Substitutions in a helical minibinder against a PIN domain protein

The target, a predicted nucleic acid-binding PIN domain protein from Sporomusaceae: MRLWTYISTRFSHVALDTACFIYVFEDHPSYAGPVQELLQAINAGKIACTSSVLVFLECLVQPYKLENYSAAITCQRFLHLLNINYKAVDERIAVQAACLRATYNVKPMDAIHLATAIASGAKAFVTNDKELKRVANEIAVVILDDYCDEGHQ

The starting binder, 69 residues long: NERLREMLEFLRELQRMRREAEELFEESDDDEEGPKYRRRLEFFARIIAFLKKLIEEEEEEEEEEEEEQ

Computed backbone of the complex, before any changes:
């Protein structure tokens, strides 16, 4: 089963971690295709999407390190054109992220992404980090690797 | 449709930036710079291709909404 089909039939609102966007920008051989199909469904309004504003931070580090300012501008504008609500980190999200980090021992950036998803009412968090499954009591975790290459499900 | 207009403007700017990168690649005498410009061209090509797909879907949504009225 394709990723976007699985998601659209189960969840009205999702959040994406930064790896999703990176796979598209890098044209990852296994994950770029499934994520592109999901982004098309999001842009068409079939699935609502909220992600942390920190996606911009994480996507722009490498272009800035390489002094590739045209790629940085392109990435930034592309992210803004997607039908995604990028939520700022306020005190409420920071406190909730601290709780998730204390409870599940997740990395700080992951905790902020997860807290943002939960606070926004997203029903699933899309990632390729299998260790994030341990937060499944808080929000459904969808692993990209389960939906690529093999045409199953 | 404001979203479609923004997408079309971005496409036009990406195509301009790609042409400028092509000119820089053709003028490059530096063997170390050649692969760098090629990666930039490939990056723009990928973003342009995906943006075109998003534009097509946005245009199809407009047509469906008009037919429902």
């Amino acid at each position: 089963m394709r990723l976007w089909t699985y998601i659209s039939t189960r969840f009205s609102h999702v959040a994406l971690d930064t790896a999703c966007f990176i796979y598209v920008f890098e044209d990852h051989p296994s994950y770029a295709g499934p994520v592109q199909e999901l982004l098309q469904a999001i842009n068409a309004g079939k699935i609502a999407c909220t992600s942390s504003v920190l996606v911009f931070l994480e996507c722009l580090v490498q272009p800035y390190k390489l002094e590739n300012y045209s790629a940085a501008i392109t990435c930034q504008r592309f992210l803004h054109l997607l039908n995604i609500n990028y939520k700022a980190v306020d005190e409420r999200i920071a406190v909730q992220a601290a709780c998730l980090r204390a409870t599940y021992n997740v990395k700080p950036m992951d905790a902020i992404h997860l807290a943002t998803a939960i606070a926004s009412g997203a029903k699933a968090f899309v990632t390729n980090d299998k260790e994030l499954k341990r937060v499944a009591n808080e929000i459904a975790v969808v692993i990209l690797d389960d939906y690529c290459d093999e045409g199953h499900q | 449709n404001e979203r479609l207009r923004e997408m079309l403007e971005f496409l036009r700017e990406l195509q301009r930036m790609r042409r400028e990168a092509e000119e820089l690649f053709e003028e490059s005498d530096d063997d170390e710079e050649g692969p760098k410009y090629r990666r930039r061209l490939e990056f723009f090509a990928r973003i342009i291709a995906f943006l075109k797909k998003l534009i097509e879907e946005e245009e199809e949504e407009e047509e469906e909404e008009e037919e429902e009225q």

The site was mostly helical, with a nonpolar patch at target F25, L39, F78 and L81 bordered by polar residues such as D27, Q40, T74 and R77. The binder's first helix presented F10, E13 and L14, and its second presented F43, F44, R46, I47, F50, L54 and E57. All structures and outcomes here were computed, so they are predictions of binding, not measurements. Each variant was built on the best design so far, the incumbent, and compared with it.

Provided E57Q was present, the binder's predicted hold tightened greatly. E57 had already rested against target Q40 and hydrogen bonded to it. Q57 kept both interactions and also bonded to that residue's backbone, probably because an amide can donate hydrogen bonds where a carboxylate only accepts. This became the incumbent.

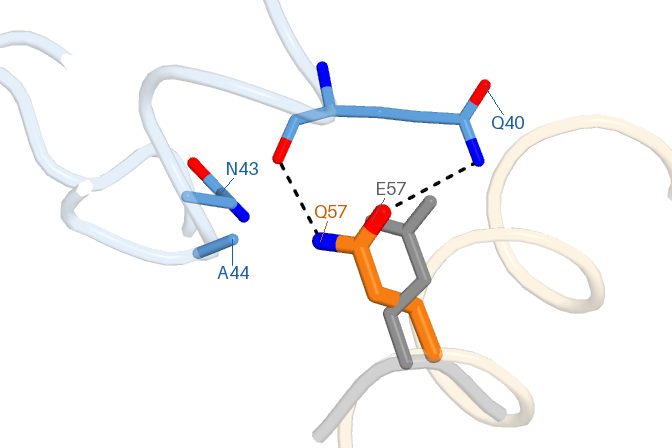
E57Q beside target Q40, N43 and A44, with the old side chain gray, the new one orange and target residues blue. Each close-up shows one of several predicted models, with close polar atoms joined by dashes; some don't hold up in repeat predictions, and the text doesn't count them.

With F10H/F43H, the binder was expected to bind far less avidly. F10 had lain against target T74, R77, F78 and L81, and F43 against target F25, A71, T74 and C75. The variant could not be placed reliably. Polar histidines plausibly suited these largely nonpolar surfaces poorly, though their effects could not be separated.

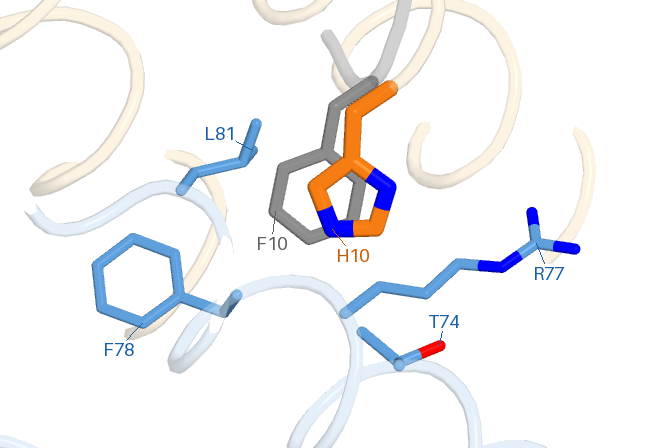
F10H with target T74, R77, F78 and L81.

E6W/E13R/L14I/F43L came out far worse than the incumbent in prediction, again without a dependable binding mode. E6 had only grazed target L81, but E13 had formed a salt bridge with target R77, and L14 had leaned on target T74. Charge repulsion from R13 and loss of the F43 ring were both reasonable suspects.

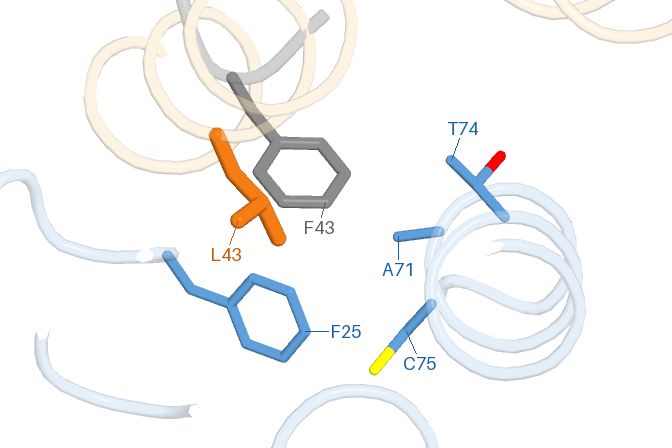
F43L with target F25, A71, T74 and C75.

Relative to the incumbent, F10L/L54G/Q57Y/E58P made a far poorer predicted binder, with no trustworthy placement. It shrank F10, removed the L54 side chain from target Q40 and F78, and replaced the hydrogen-bonding Q57. E58 had no lasting contact, but proline there and glycine nearby could have disrupted the second helix. No single substitution could be blamed.

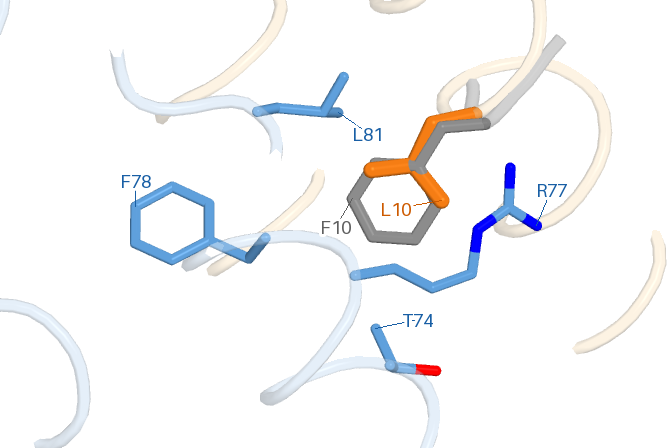
F10L with target T74, R77, F78 and L81.

Once E13D/R46T was in place, the modelled hold tightened. D13 preserved the salt bridge to target R77 with a shorter side chain. R46 had hydrogen bonded to the backbone of target F25 and touched target E26 and D27, whereas T46 met only D27. The contacts did not explain the gain, but both substitutions were carried forward.

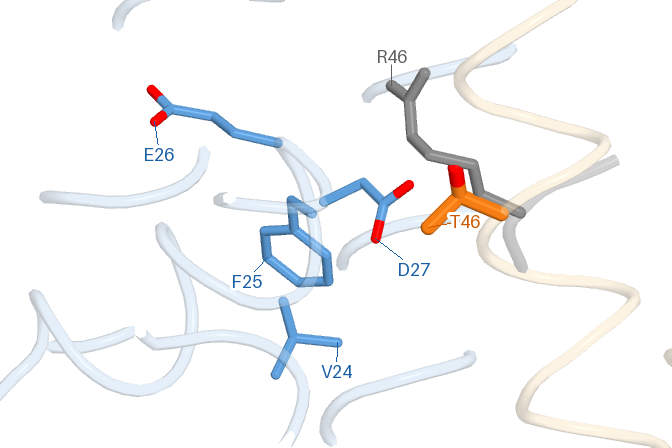
R46T with target V24, F25, E26 and D27.

Carrying F43D/L54S, the binder looked likely to bind far less avidly, and no reliable complex emerged. Aspartate replaced the ring that had covered target F25, A71, T74 and C75, where burying a charge would presumably be costly. L54 had only skimmed target Q40, N43 and L82 in this incumbent, making position 43 the stronger suspect.

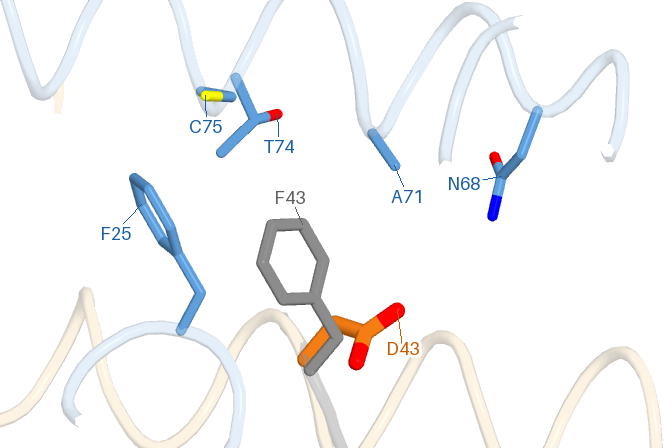
F43D with target F25, N68, A71, T74 and C75.

For R3L/F10E, the prediction was far worse than for the incumbent. L3 lost the arginine's hydrogen bond to the backbone of target L81. E10 gained a salt bridge with target R77 and still met L81, but left T74 and F78. Binder I47 and L54 moved onto target F78, while F43 lost target C75. The new ion pair apparently could not repay what was given up.

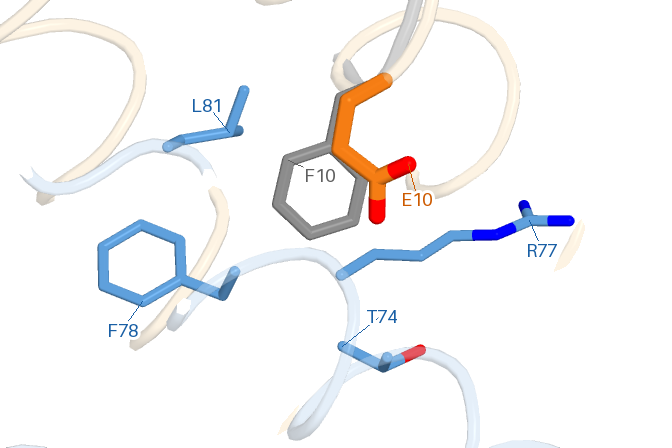
F10E with target T74, R77, F78 and L81.

Compared with the incumbent, R3L/F44Y/L54P/E61R gave a far poorer predicted binder whose position was uncertain. Apart from the R3 hydrogen bond, the replaced residues had made only light contacts, including F44 with target S70 and T74, and E61 with target A44. A proline within the second helix was a plausible culprit, though it was not isolated.

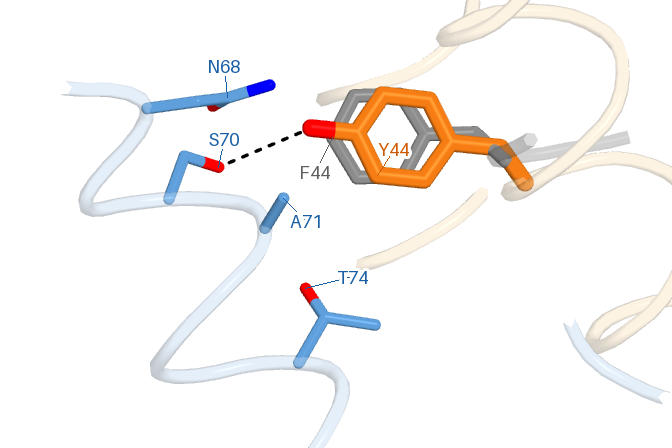
F44Y with target N68, S70, A71 and T74.

As long as F50L was present, the computed hold loosened greatly. F50 had spanned target Q36, L39, Q40 and F78. Leucine kept Q36 and F78 and reached target V24, but lost L39 and Q40. Binder F43 also left target C75, although F44 and L54 gained some packing. This lone substitution suggested that the pocket needed the breadth of the ring.

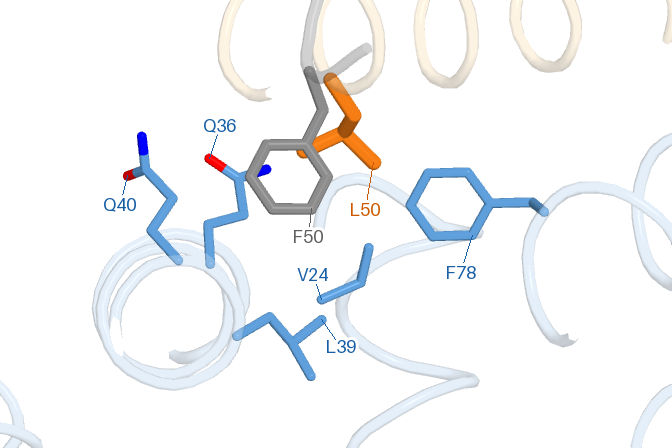
F50L with target V24, Q36, L39, Q40 and F78.

With F10L/E61M, more avid binding was predicted. L10 gave up target T74 but kept R77, F78 and L81, and binder I47 and L54 settled against target F78. M61 made nonpolar contact with target A44, which the glutamate had hardly reached. Either could have supplied the gain, and the pair joined the incumbent. The earlier loss involving F10L therefore probably came from its companions.

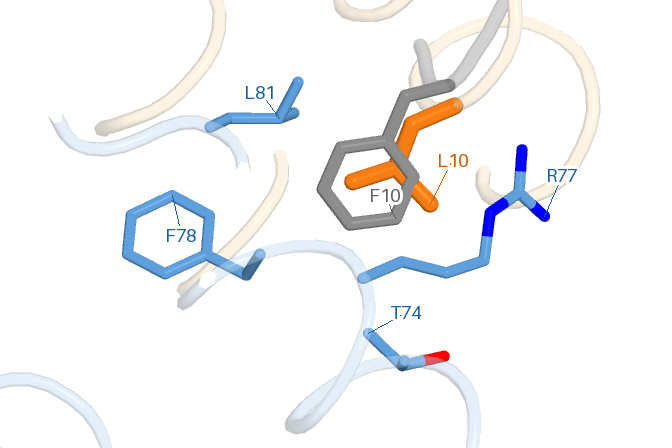
F10L with target T74, R77, F78 and L81.

E9S/I47V was computed to be about level with the incumbent. S9 hydrogen bonded to target R77, which E9 had only brushed. V47 kept target F78 but lost F25, while binder L51 picked up F78. These small changes may have offset each other, and neither substitution was kept here.

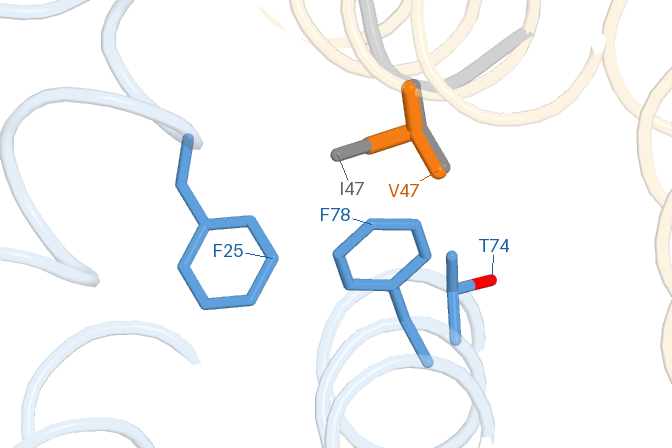
I47V with target F25, T74 and F78.

Against the incumbent, E63A made a roughly equivalent predicted binder. Neither residue at this position, late in the second helix, had sustained contact with the target, so there was little to gain or lose. The incumbent stayed.

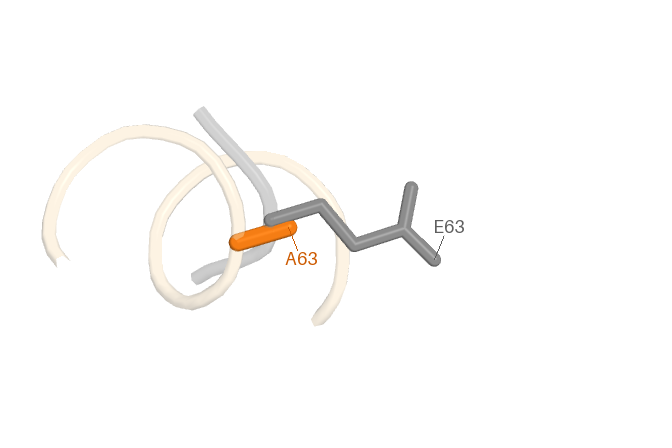
E63A, with no target residue near enough to draw.

Given E6K/K36E, the predicted hold stayed much the same. Position 6 grazed target L81 with either charge, and E36 just reached target N68, where K36 had lacked a regular partner. Both charges seemed too peripheral to matter much, and the pair was not adopted.

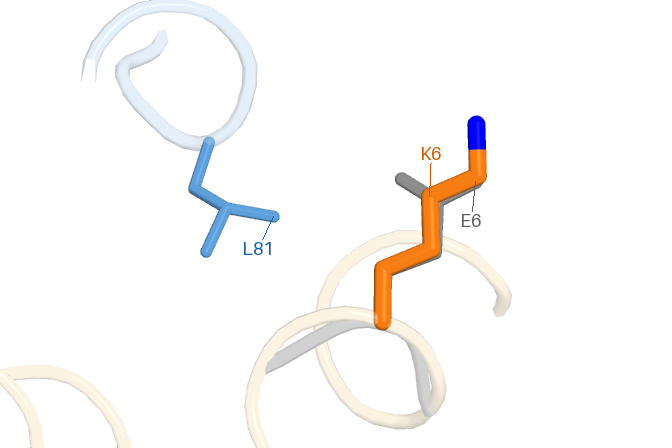
E6K with target L81.

With R3L/E26A, the binder was expected to bind about as before, and the incumbent stood. R3 now only skimmed target N43, L81 and N83, whereas L3 sat against L81. Binder position 26 stayed clear of the interface. This tolerance pointed to F10E as the main problem in R3L/F10E, although the background had since changed.

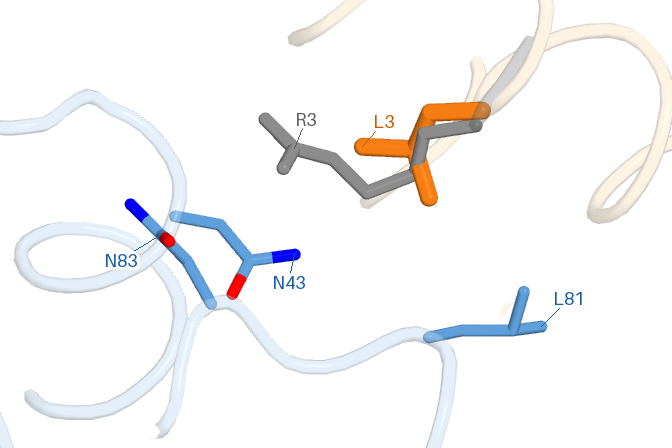
R3L with target N43, L81 and N83.

E67A came out about even with the incumbent in prediction and was not retained. This position in the binder's acidic end made no persistent contact as glutamate or alanine, which fitted the lack of effect.

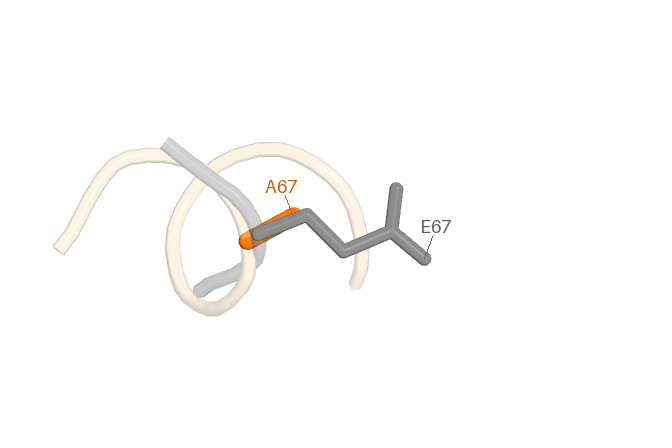
E67A, with no target residue within drawing range.

Relative to the incumbent, F44W made a far poorer predicted binder. F44 had lightly touched target S70 and T74, and tryptophan pressed more fully against both. The contacts alone did not explain the loss. The larger ring may have crowded this polar edge or disturbed the binder's own packing.

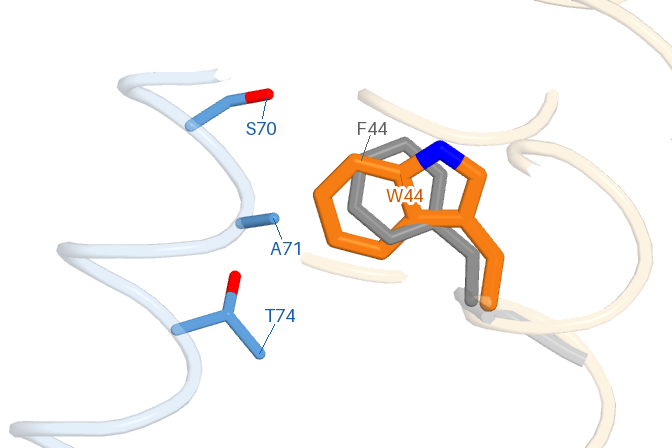
F44W with target S70, A71 and T74.

Provided R3K/E6M/E9K/R40V was present, the modelled hold loosened. K3 remained a glancing contact, while M6 and V40 made firmer contact with target L81 and N68, respectively. K9, however, put a positive charge close to target R77. Repulsion was the likeliest explanation, and would fit the tolerance of neutral serine there, but it was not tested alone.

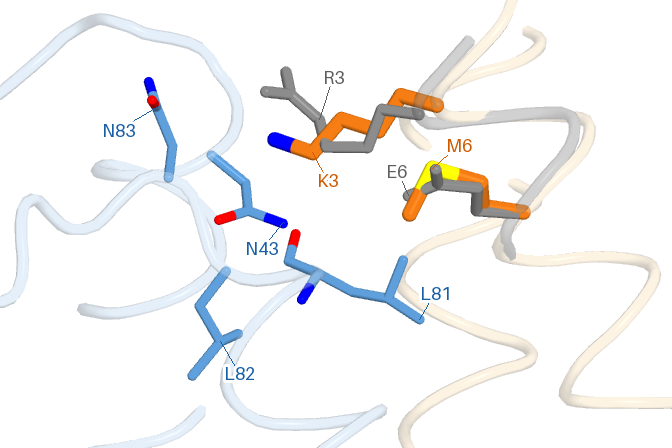
R3K and E6M with target N43, L81, L82 and N83.

With R40M/L54F, far less avid binding was expected. M40 only grazed target N68, much as the arginine had. F54 kept target Q40 and F78 and spread onto Q36, L39 and L82. Binder F44 gained target S70, but L10 and I47 lost target F78, and F50 lost target L39. The added ring seemed to displace its neighbors from the nonpolar patch.

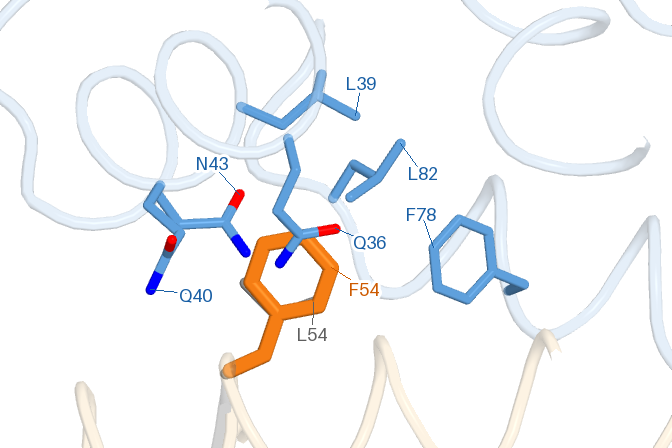
L54F with target Q36, L39, Q40, N43, F78 and L82.

E6K/L41I/I47V/E65A was predicted to be better than the incumbent, and replaced it. V47 exchanged target F25 for T74 while keeping F78, and binder R40 settled onto target N68. K6 still only brushed target L81, and positions 41 and 65 had no regular contacts. E6K and I47V had each appeared in neutral variants, so the source of the gain remained unclear.

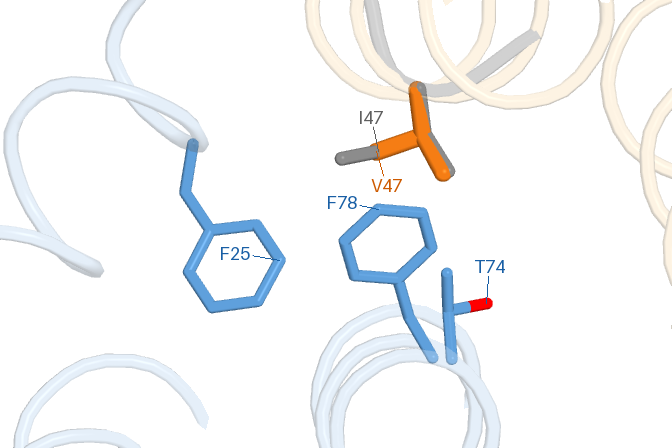
I47V with target F25, T74 and F78.

That variant was the best overall, carrying E6K/F10L/E13D/L41I/R46T/I47V/E57Q/E61M/E65A. It had a confidently modelled interface and was predicted to bind far better than the start.

Its sequence: NERLRKMLELLRDLQRMRREAEELFEESDDDEEGPKYRRRIEFFATVIAFLKKLIEQEEEMEEEAEEEQ

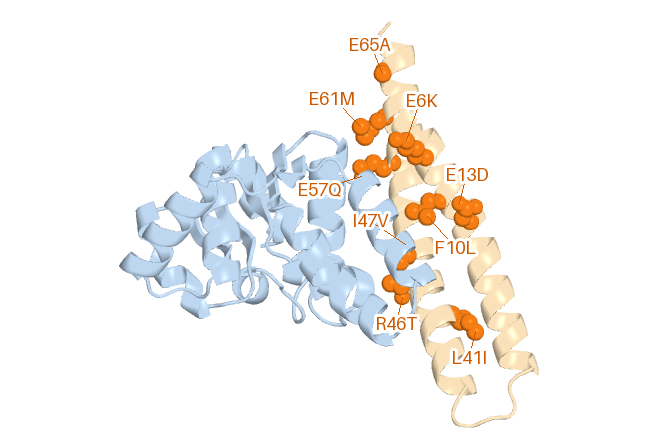
The whole final complex, with the target pale blue, the binder pale orange and side chains that differ from the start as orange spheres.

The predictions favored a nonpolar core around target F78, supplied by binder L10, V47, F50, L51 and L54, with L14 on target T74 and M7 on target L81. They favored phenylalanine at binder position 50, where leucine alone was very costly, and at 43, facing target F25, A71, T74 and C75, although every replacement there came with other substitutions. Position 10 accepted leucine or phenylalanine, and 47 accepted valine or isoleucine.

At the rim, the clearest preference was for glutamine at binder position 57, hydrogen bonding to target Q40 and its backbone. The best design also had an acid at 13 for target R77, threonine at 46 against target D27 and methionine at 61 on target A44. The predictions argued against tryptophan at 44 and, less directly, against a ring at 54, polar or charged residues at 10 and 43, positive charge near target R77, and proline or glycine in the second helix.